# Designing a nanobody against a Povalibacter surface antigen

The target is a surface antigen from Povalibacter, or possibly one domain of it.

Target sequence: MNTRVLLSALAMSTVLLSSGASAAGLGFLKNSPLYYFTQADMKLMNEAARAVLDAPEPHGQREWKNPKTGYSGKVESLGNFRSADGETCRKLKLWNQAKGIESESVFPVCKTEKGDWQLASGKELTKV

Starting nanobody: EVQLVESGGGLVQAGGSLRLSCVASGITLGLIIMAWYRQPPGNERDWVATIYLEQTGYADSVKGRFTVSRDNAKNTLYLQMNSLEPEDTATYYCWDYYNGIWGQGTLVTVSS

Co-folded model of the target and the binder:
Amino acid sequence: MNTRVLLSALAMSTVLLSSGASAAGLGFLKNSPLYYFTQADMKLMNEAARAVLDAPEPHGQREWKNPKTGYSGKVESLGNFRSADGETCRKLKLWNQAKGIESESVFPVCKTEKGDWQLASGKELTKV
Amino acid sequence: EVQLVESGGGLVQAGGSLRLSCVASGITLGLIIMAWYRQPPGNERDWVATIYLEQTGYADSVKGRFTVSRDNAKNTLYLQMNSLEPEDTATYYCWDYYNGIWGQGTLVTVSS
Repeated sequence: MNTRVLLSALAMSTVLLSSGASAAGLGFLKNSPLYYFTQADMKLMNEAARAVLDAPEPHGQREWKNPKTGYSGKVESLGNFRSADGETCRKLKLWNQAKGIESESVFPVCKTEKGDWQLASGKELTKV
Repeated sequence: EVQLVESGGGLVQAGGSLRLSCVASGITLGLIIMAWYRQPPGNERDWVATIYLEQTGYADSVKGRFTVSRDNAKNTLYLQMNSLEPEDTATYYCWDYYNGIWGQGTLVTVSS
């Protein structure tokens, strides 16, 4: 089957793969809230992260909650940083919860020339 | 618009190696949690490997032979496939868990 047909049909969001793919591929994370997150939970987390990153505040934060699942989280920027290449960077702290399980991750992200934020693990960052 | 484009598929003899690439564009926080799936001819799509930050997971059938990795500067996800077997013949897809999108797929054929 031509993949172009699948891309055209994705507007309906009824494909079994969207939910099943998430669960099947995350078994190594079974002690993490991410194992339980639906695509709607992921979208809420992504939107919160985007809001924090696009805001001018160096220490912004945003909570999210999915009322259908009861899952929730918080995204927090831990300040502004600069890479050796002069990129604008932030460190994000993500706290998430599902099913009585919670986790916390901190990772750096840097803004590309195109304006997208990308994971920057391993880069040397200097606090601004 | 968010897009994922796979490449690197081809015809290879059993015991050989291939490296697949998945280039992401238009994604904020792209490549944070990404997976490879494969669809053998006439079968359903099967999970192969997932990467989340520094953590990885593999299907038992590929463990020790395949390695998922990421080059953040190139916004690219890789699948290094070694010791290929005819059973690895499939169309390989990348999946972006955050945005809920699939790539178009790249065909890998392993001949005996």

The site spans a loop on the target (Ala24 to Leu29), helical residues from Leu34 to Leu53, and strand residues including Ser105, Phe107, Val109 and Trp117 to Leu119. Numbering is sequential along each chain, with no antibody scheme, and residues belong to the binder unless marked as the target's.

All structures and binding outcomes here are computed, and none is measured. Each trial modifies the current lead, the best design so far, and is compared with it.

## Trial 1

Ile27 to Thr, in CDR1, leaves predicted binding about the same and is not kept. Isoleucine only grazes target Asp116 and Trp117, and threonine grazes target Arg50 and Trp117, so probably little is at stake.

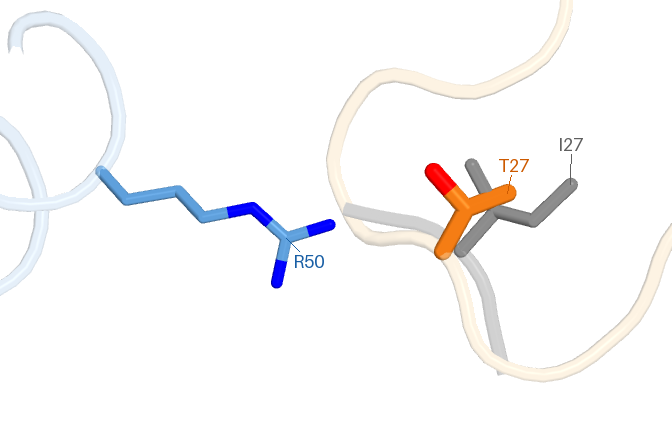
Ile27 to Thr near target Arg50, with the old side chain gray, the new one orange and the target blue. Here and below, any dashes link polar atoms that lie close in one sampled model; a bond that most other predictions lack is treated as absent in the text.

## Trial 2

Ile27 to Leu with Tyr52 to Ala is predicted to bind far worse. In CDR2, Tyr52 lies against target Leu29 and Leu34 and hydrogen-bonds to target Ser105; alanine retains only the first contact. Leu27 makes no lasting contact, but since that position was marginal already, losing the tyrosine is the likelier cause.

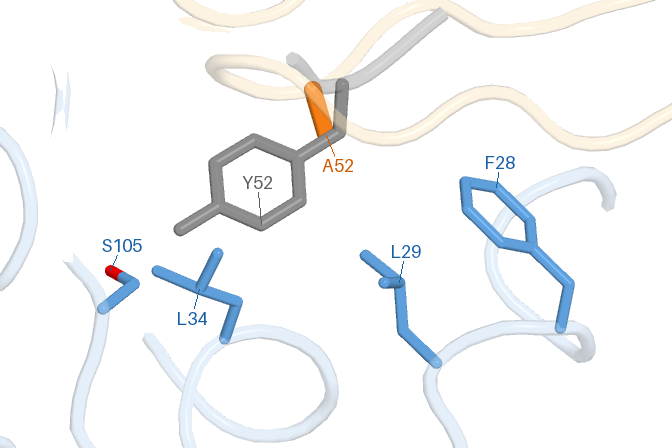
Tyr52 to Ala, with target Phe28, Leu29, Leu34 and Ser105.

## Trial 3

Thr50 to Phe and Leu53 to Trp, both in CDR2, make the modelled interaction much weaker. Phe50 still meets target Phe28 but cannot make threonine's hydrogen bond to the target Gly25 backbone. Trp53 reaches beyond target Phe107 to Pro108 and Leu119, yet the binder moves and Tyr52 loses its hydrogen bond. Either ring could be too bulky.

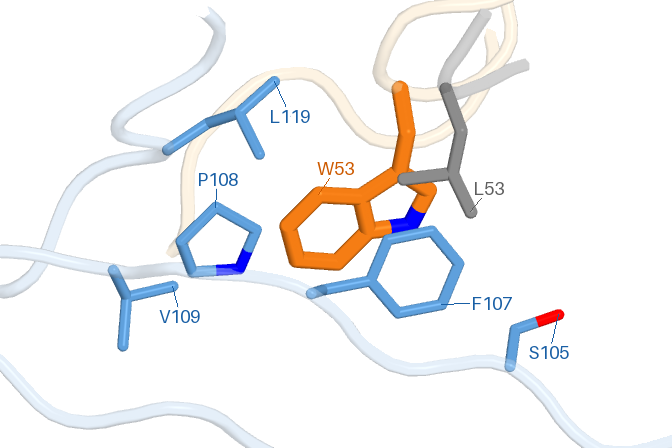
Leu53 to Trp, with target Ser105, Phe107, Pro108, Val109 and Leu119.

## Trial 4

Glu54 to Asp makes no appreciable difference to the calculation, and the current lead stays. This CDR2 side chain shortens while keeping its charge, and neither version consistently touches the target.

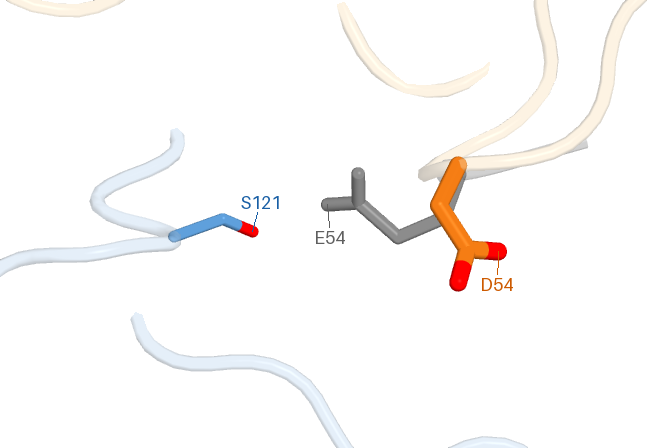
Glu54 to Asp near target Ser121.

## Trial 5

Gly30 to Asn in CDR1, with Thr56 to Ala in CDR2, ranks worse. Position 30 stays clear of the target and position 56 still just brushes target Phe28, so their own contacts do not explain it. The binder does resettle, costing CDR3 its hydrogen bond from Asn99 to target Asn46. Losing glycine's backbone freedom might contribute.

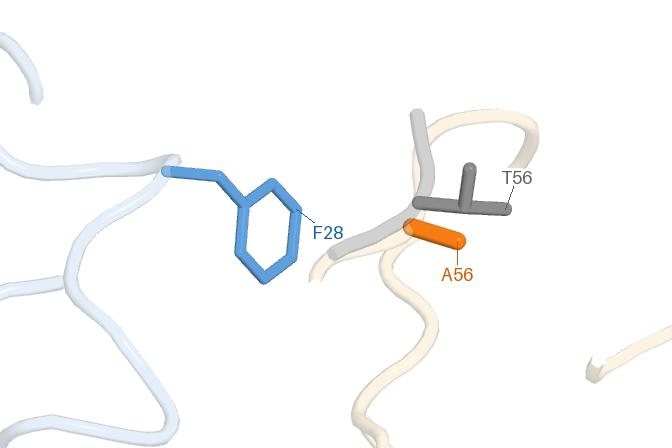
Thr56 to Ala beside target Phe28.

## Trial 6

Gly57 to Leu, in CDR2, is strongly disfavored by the calculation. Leucine turns a glancing contact with target Phe28 into real packing, but the binder is displaced, and Tyr52 loses both target Leu34 and its hydrogen bond to target Ser105. There seems to be little room for a side chain here.

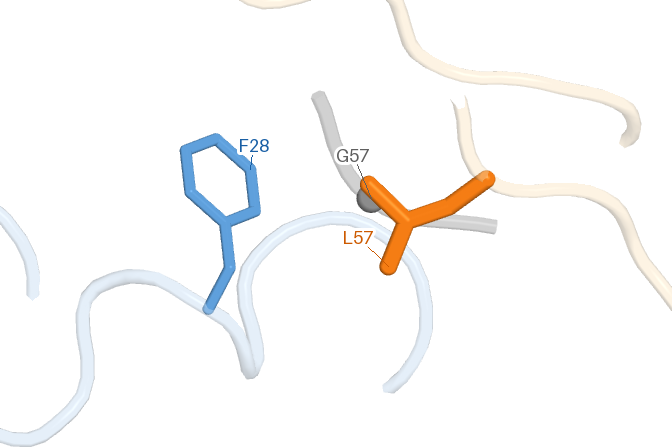
Gly57 to Leu beside target Phe28.

## Trial 7

Ile27 to Phe with Tyr52 to Leu is predicted to impair binding severely. Phe27 gains contact with target Arg50 and Leu53, though Leu29 loses the latter. Leu52 preserves tyrosine's contacts with target Leu29 and Leu34 but has no hydroxyl for target Ser105. Together with trial 2, this suggests that hydrophobic contact alone is insufficient at 52, although both trials also change position 27.

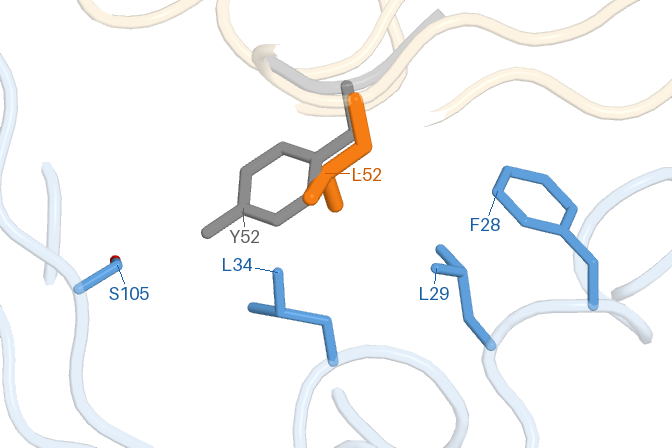
Tyr52 to Leu, with target Phe28, Leu29, Leu34 and Ser105.

## Trial 8

With Thr56 to Leu, the modelled interaction is essentially unchanged, and the substitution is dropped. Leucine skims target Phe28 just as threonine does, so the added hydrophobic surface apparently goes unused.

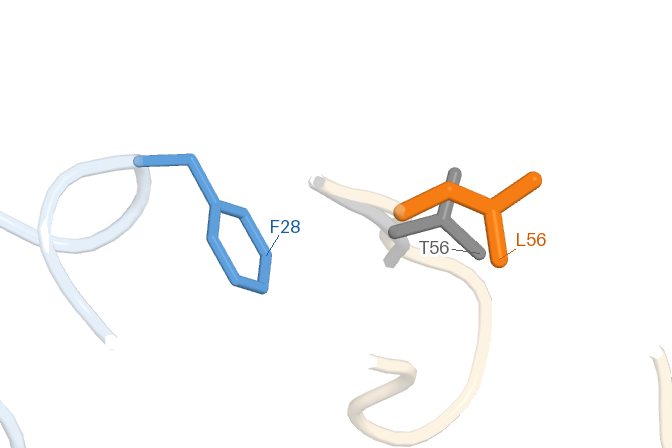
Thr56 to Leu beside target Phe28.

## Trial 9

Thr28 to Tyr, in CDR1, ranks level with the current lead and is not adopted. Tyrosine keeps threonine's contact with target Trp117, adds target Arg50 and Leu53, and hydrogen-bonds to the backbone of that arginine. Why these extra contacts bring no predicted gain is unclear.

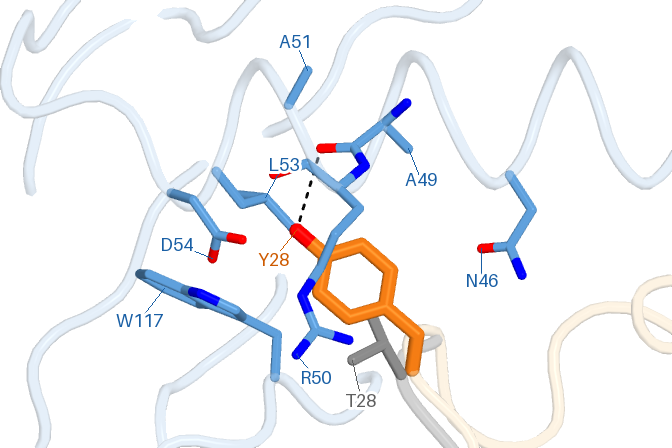
Thr28 to Tyr, with target residues including Arg50, Leu53 and Trp117.

## Trial 10

Gly57 to Ala with Gly100 to Arg is predicted to bind worse. Both glycines lay at the fringe of contact; now Ala57 presses on target Phe28 and Arg100, in CDR3, on target Gln39. The binder moves, separating Leu29 from target Leu53 and Tyr98 from target Asn46. Crowding at 57 would fit trial 6, but the arginine may share the blame.

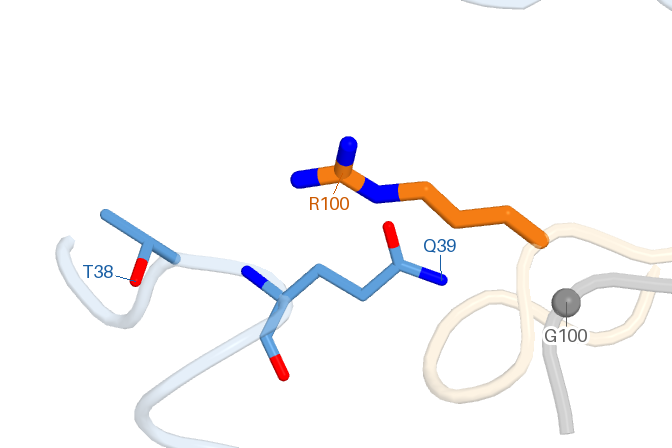
Gly100 to Arg, with target Thr38 and Gln39.

## Trial 11

Leu29 to Phe with Tyr98 to Phe is predicted to improve binding, and this design becomes the current lead. In CDR1, Phe29 keeps leucine's contacts with target Leu53, Leu92 and Val109 and adds target Ala49 and Phe107, while giving up its backbone hydrogen bond to target Trp117.

In CDR3, Phe98 still rests against target Met45 and Asn46 and gains a backbone hydrogen bond to the latter, so the tyrosine hydroxyl looks dispensable. Either substitution could supply the gain.

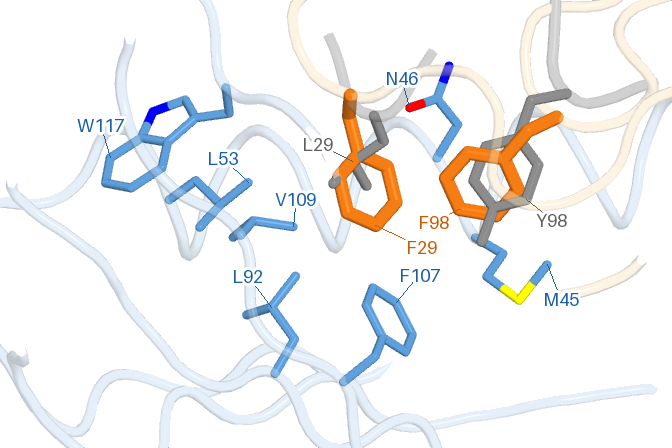
Leu29 to Phe and Tyr98 to Phe, with target residues including Met45, Asn46, Leu53, Phe107 and Val109.

## Trial 12

Ile32 to Met, in CDR1, weakens the modelled interaction. Isoleucine touches target Phe107 and Leu119, methionine only the former. Hydrogen bonds also vanish between Thr28 and target Trp117, Tyr52 and target Ser105, and Asn72 and target Gln118. A flexible, unbranched side chain may brace the binder less well against these strands.

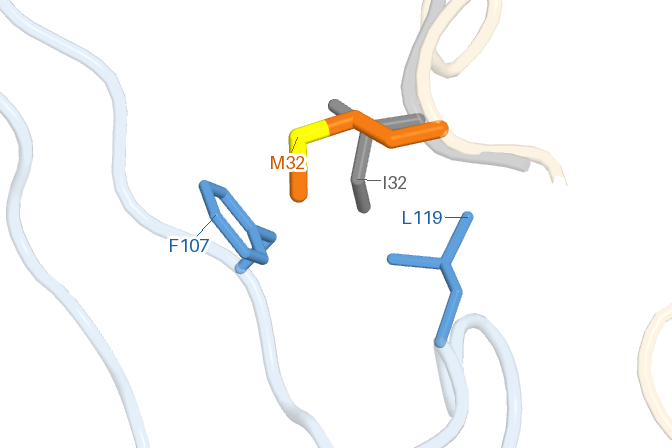
Ile32 to Met, with target Phe107 and Leu119.

## Trial 13

Thr50 to Trp ranks far worse. As with phenylalanine in trial 3, contact with target Phe28 survives, the hydrogen bond to target Gly25 disappears and the binder is repositioned. Tyr52 also comes away from target Leu29 and Leu34. This single substitution suggests that the target loop needs a small polar partner at 50.

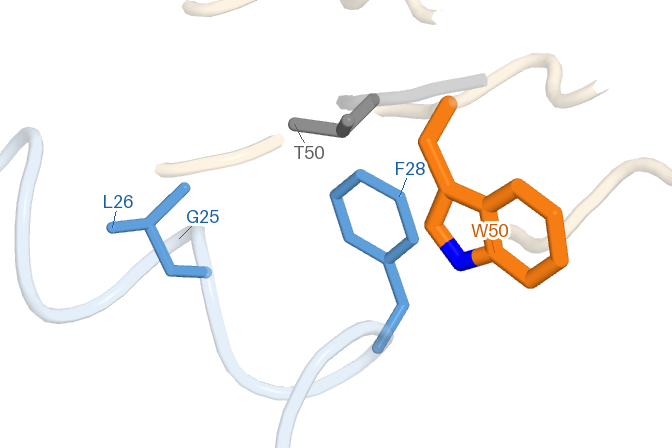
Thr50 to Trp, with target Gly25, Leu26 and Phe28.

## Trial 14

Phe29 to Leu with Ile32 to Leu is favored by the calculation, and both are carried forward. The restored Leu29 touches fewer residues, just target Leu53 and Val109, but recovers its backbone hydrogen bond to target Trp117 as Thr28 loses its own. Leu32 holds target Phe107, and neighboring Ile33 gains target Leu34 and Met42.

Like methionine, Leu32 lets go of target Leu119, so that loss alone is unlikely to explain trial 12. The two leucines may simply fit better together, though their contributions cannot be separated.

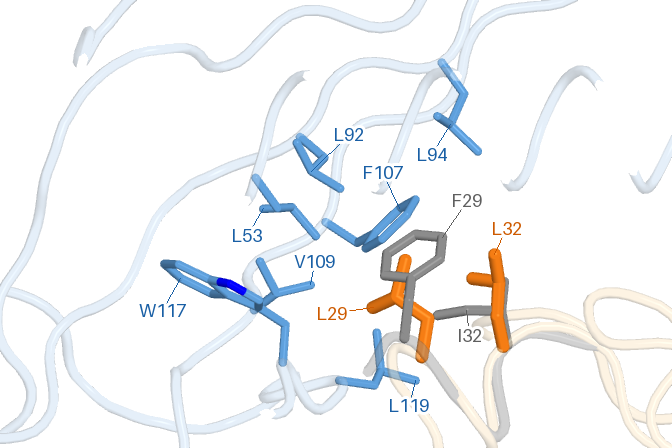
Phe29 to Leu and Ile32 to Leu, with target residues including Leu53, Phe107, Val109, Trp117 and Leu119.

## Trial 15

Thr28 to Arg with Gln55 to Phe is predicted to bind much worse. Where threonine made only light contacts, arginine forms a salt bridge with target Asp54 but also lies against the like-charged target Arg50. In CDR2, Phe55 meets target Phe28 as glutamine did. Charge repulsion is a plausible cause, but a cost from Phe55 cannot be excluded.

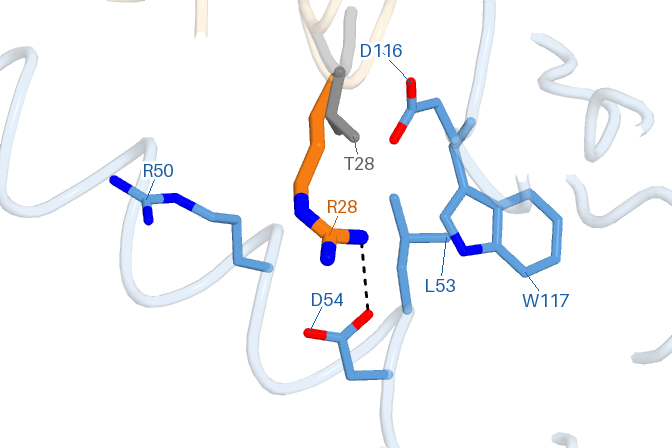
Thr28 to Arg, with target Arg50, Leu53, Asp54, Asp116 and Trp117.

## Trial 16

Met34 to Ile strengthens the modelled interaction and joins the current lead. Neither side chain at this CDR1 position makes lasting contact with the target, but Leu29 trades target Leu53 for Phe107. Position 34 usually points into a nanobody's core, so isoleucine may act indirectly by adjusting how the loop sits.

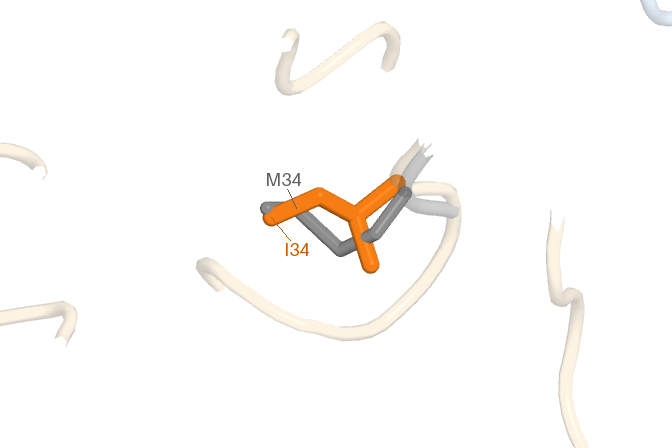
Met34 to Ile, with no target residue close enough to be drawn.

## Trial 17

Leu53 to Arg with Tyr97 to Phe is disfavored by the calculation. Arg53 abandons target Phe107 and merely brushes target Leu119. In CDR3, Tyr97 touched target Leu26 and hydrogen-bonded to the target Ala24 backbone; Phe97 instead lies by target Asn46, Ala49 and Leu94, with a backbone hydrogen bond to target Arg50. The binder has docked in another way, perhaps because a hydrophobic contact and a hydroxyl were removed together.

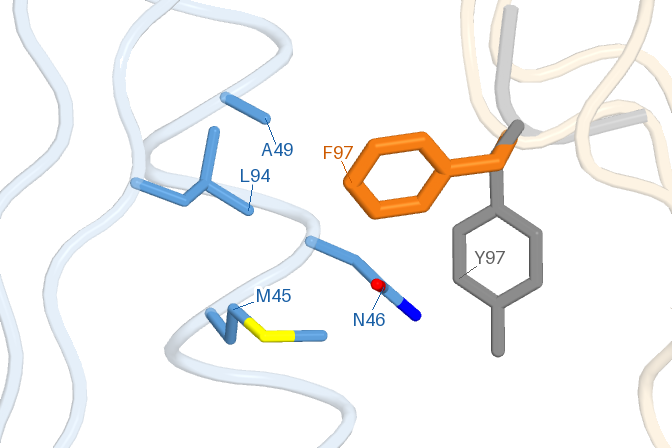
Tyr97 to Phe, with the old binder laid onto the new pose, near target Met45, Asn46, Ala49 and Leu94.

## Trial 18

Thr28 to Tyr with Trp95 to Ser is predicted to impair binding. Tyr28 touches target Trp117 and Gln118 but lacks threonine's hydrogen bond to the target Trp117 backbone. In CDR3, Ser95 loses tryptophan's contact with target Gln39. The binder slides, taking Leu29 and Leu32 off target Phe107. Tyr28 was neutral on an earlier lead, which casts suspicion on Ser95 without settling the matter.

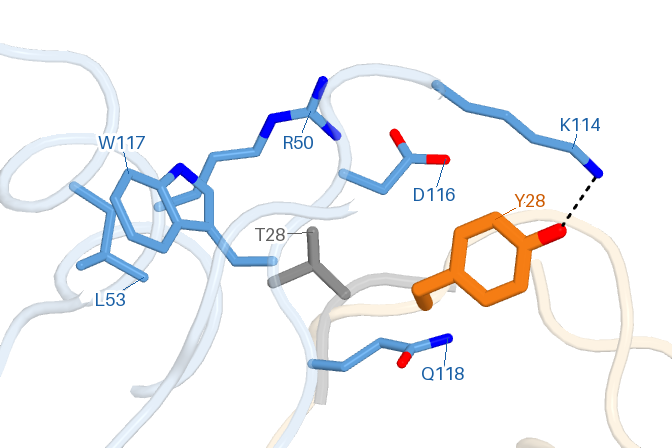
Thr28 to Tyr, with target residues including Arg50, Trp117 and Gln118.

## Trial 19

Leu29 to Ser with Leu53 to Phe ranks much worse. Serine gives up target Phe107 and Val109 and the backbone hydrogen bond to target Trp117. Phe53 adds target Leu94 and Leu119 to its contact with target Phe107, but Tyr52 loses its hydrogen bond, as it did alongside Trp53. Vacating the hydrophobic patch at 29 is probably costly, and bulk at 53 may compound it.

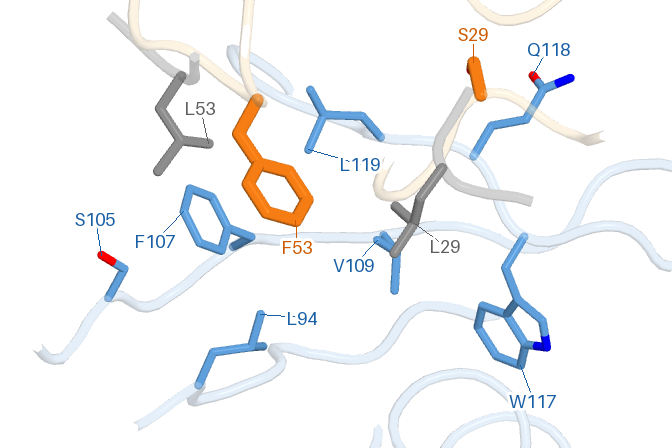
Leu29 to Ser and Leu53 to Phe, with target residues including Leu94, Phe107, Val109, Trp117 and Leu119.

## The final design

The best design comes from trial 16 and carries Ile32 to Leu, Met34 to Ile and Tyr98 to Phe. It is predicted to bind far better than the starting nanobody, and its interface is modelled with confidence.

Final sequence: EVQLVESGGGLVQAGGSLRLSCVASGITLGLLIIAWYRQPPGNERDWVATIYLEQTGYADSVKGRFTVSRDNAKNTLYLQMNSLEPEDTATYYCWDYFNGIWGQGTLVTVSS

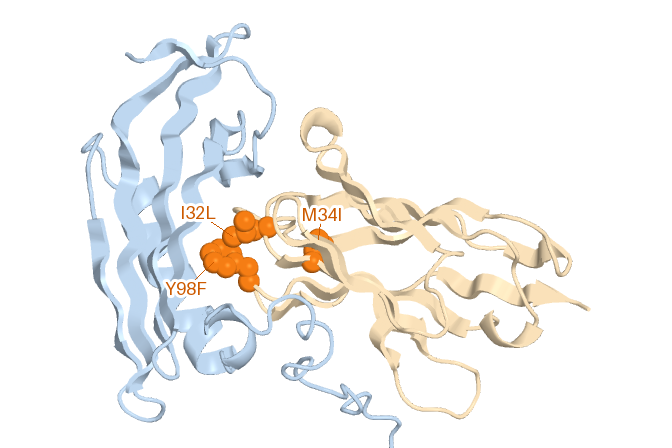
The final complex, with the target pale blue, the binder pale orange and side chains that differ from the start as orange spheres.

## What this target wants

The predictions favor leucines at 29, 32 and 53 around target Phe107, with Leu29 also reaching target Val109 and pairing its backbone with target Trp117. Isoleucine at 34 appears to support this arrangement indirectly.

In CDR2, they favor small, polar Thr50 for the target Gly25 backbone, Tyr52 for both the target's leucines and its Ser105, and glycine at 57. In CDR3, the favored design sets Phe98 against target Met45 and Asn46, with Asn99 hydrogen-bonding to target Asn46 and Arg50. It retains Trp95 against target Gln39 and Tyr97 against the target loop.

The clearest things to avoid are bulky side chains at 50 and 57, and methionine at 32 alongside Phe29. Paired substitutions also caution against serine at 29 or 95, replacing Tyr52, rings or charge at 53, and arginine at 28 beside target Arg50. Single changes at 27, 54 and 56 make little predicted difference. Across the run, added contacts matter less to the calculation than preserving the binder's position and its existing hydrogen bonds.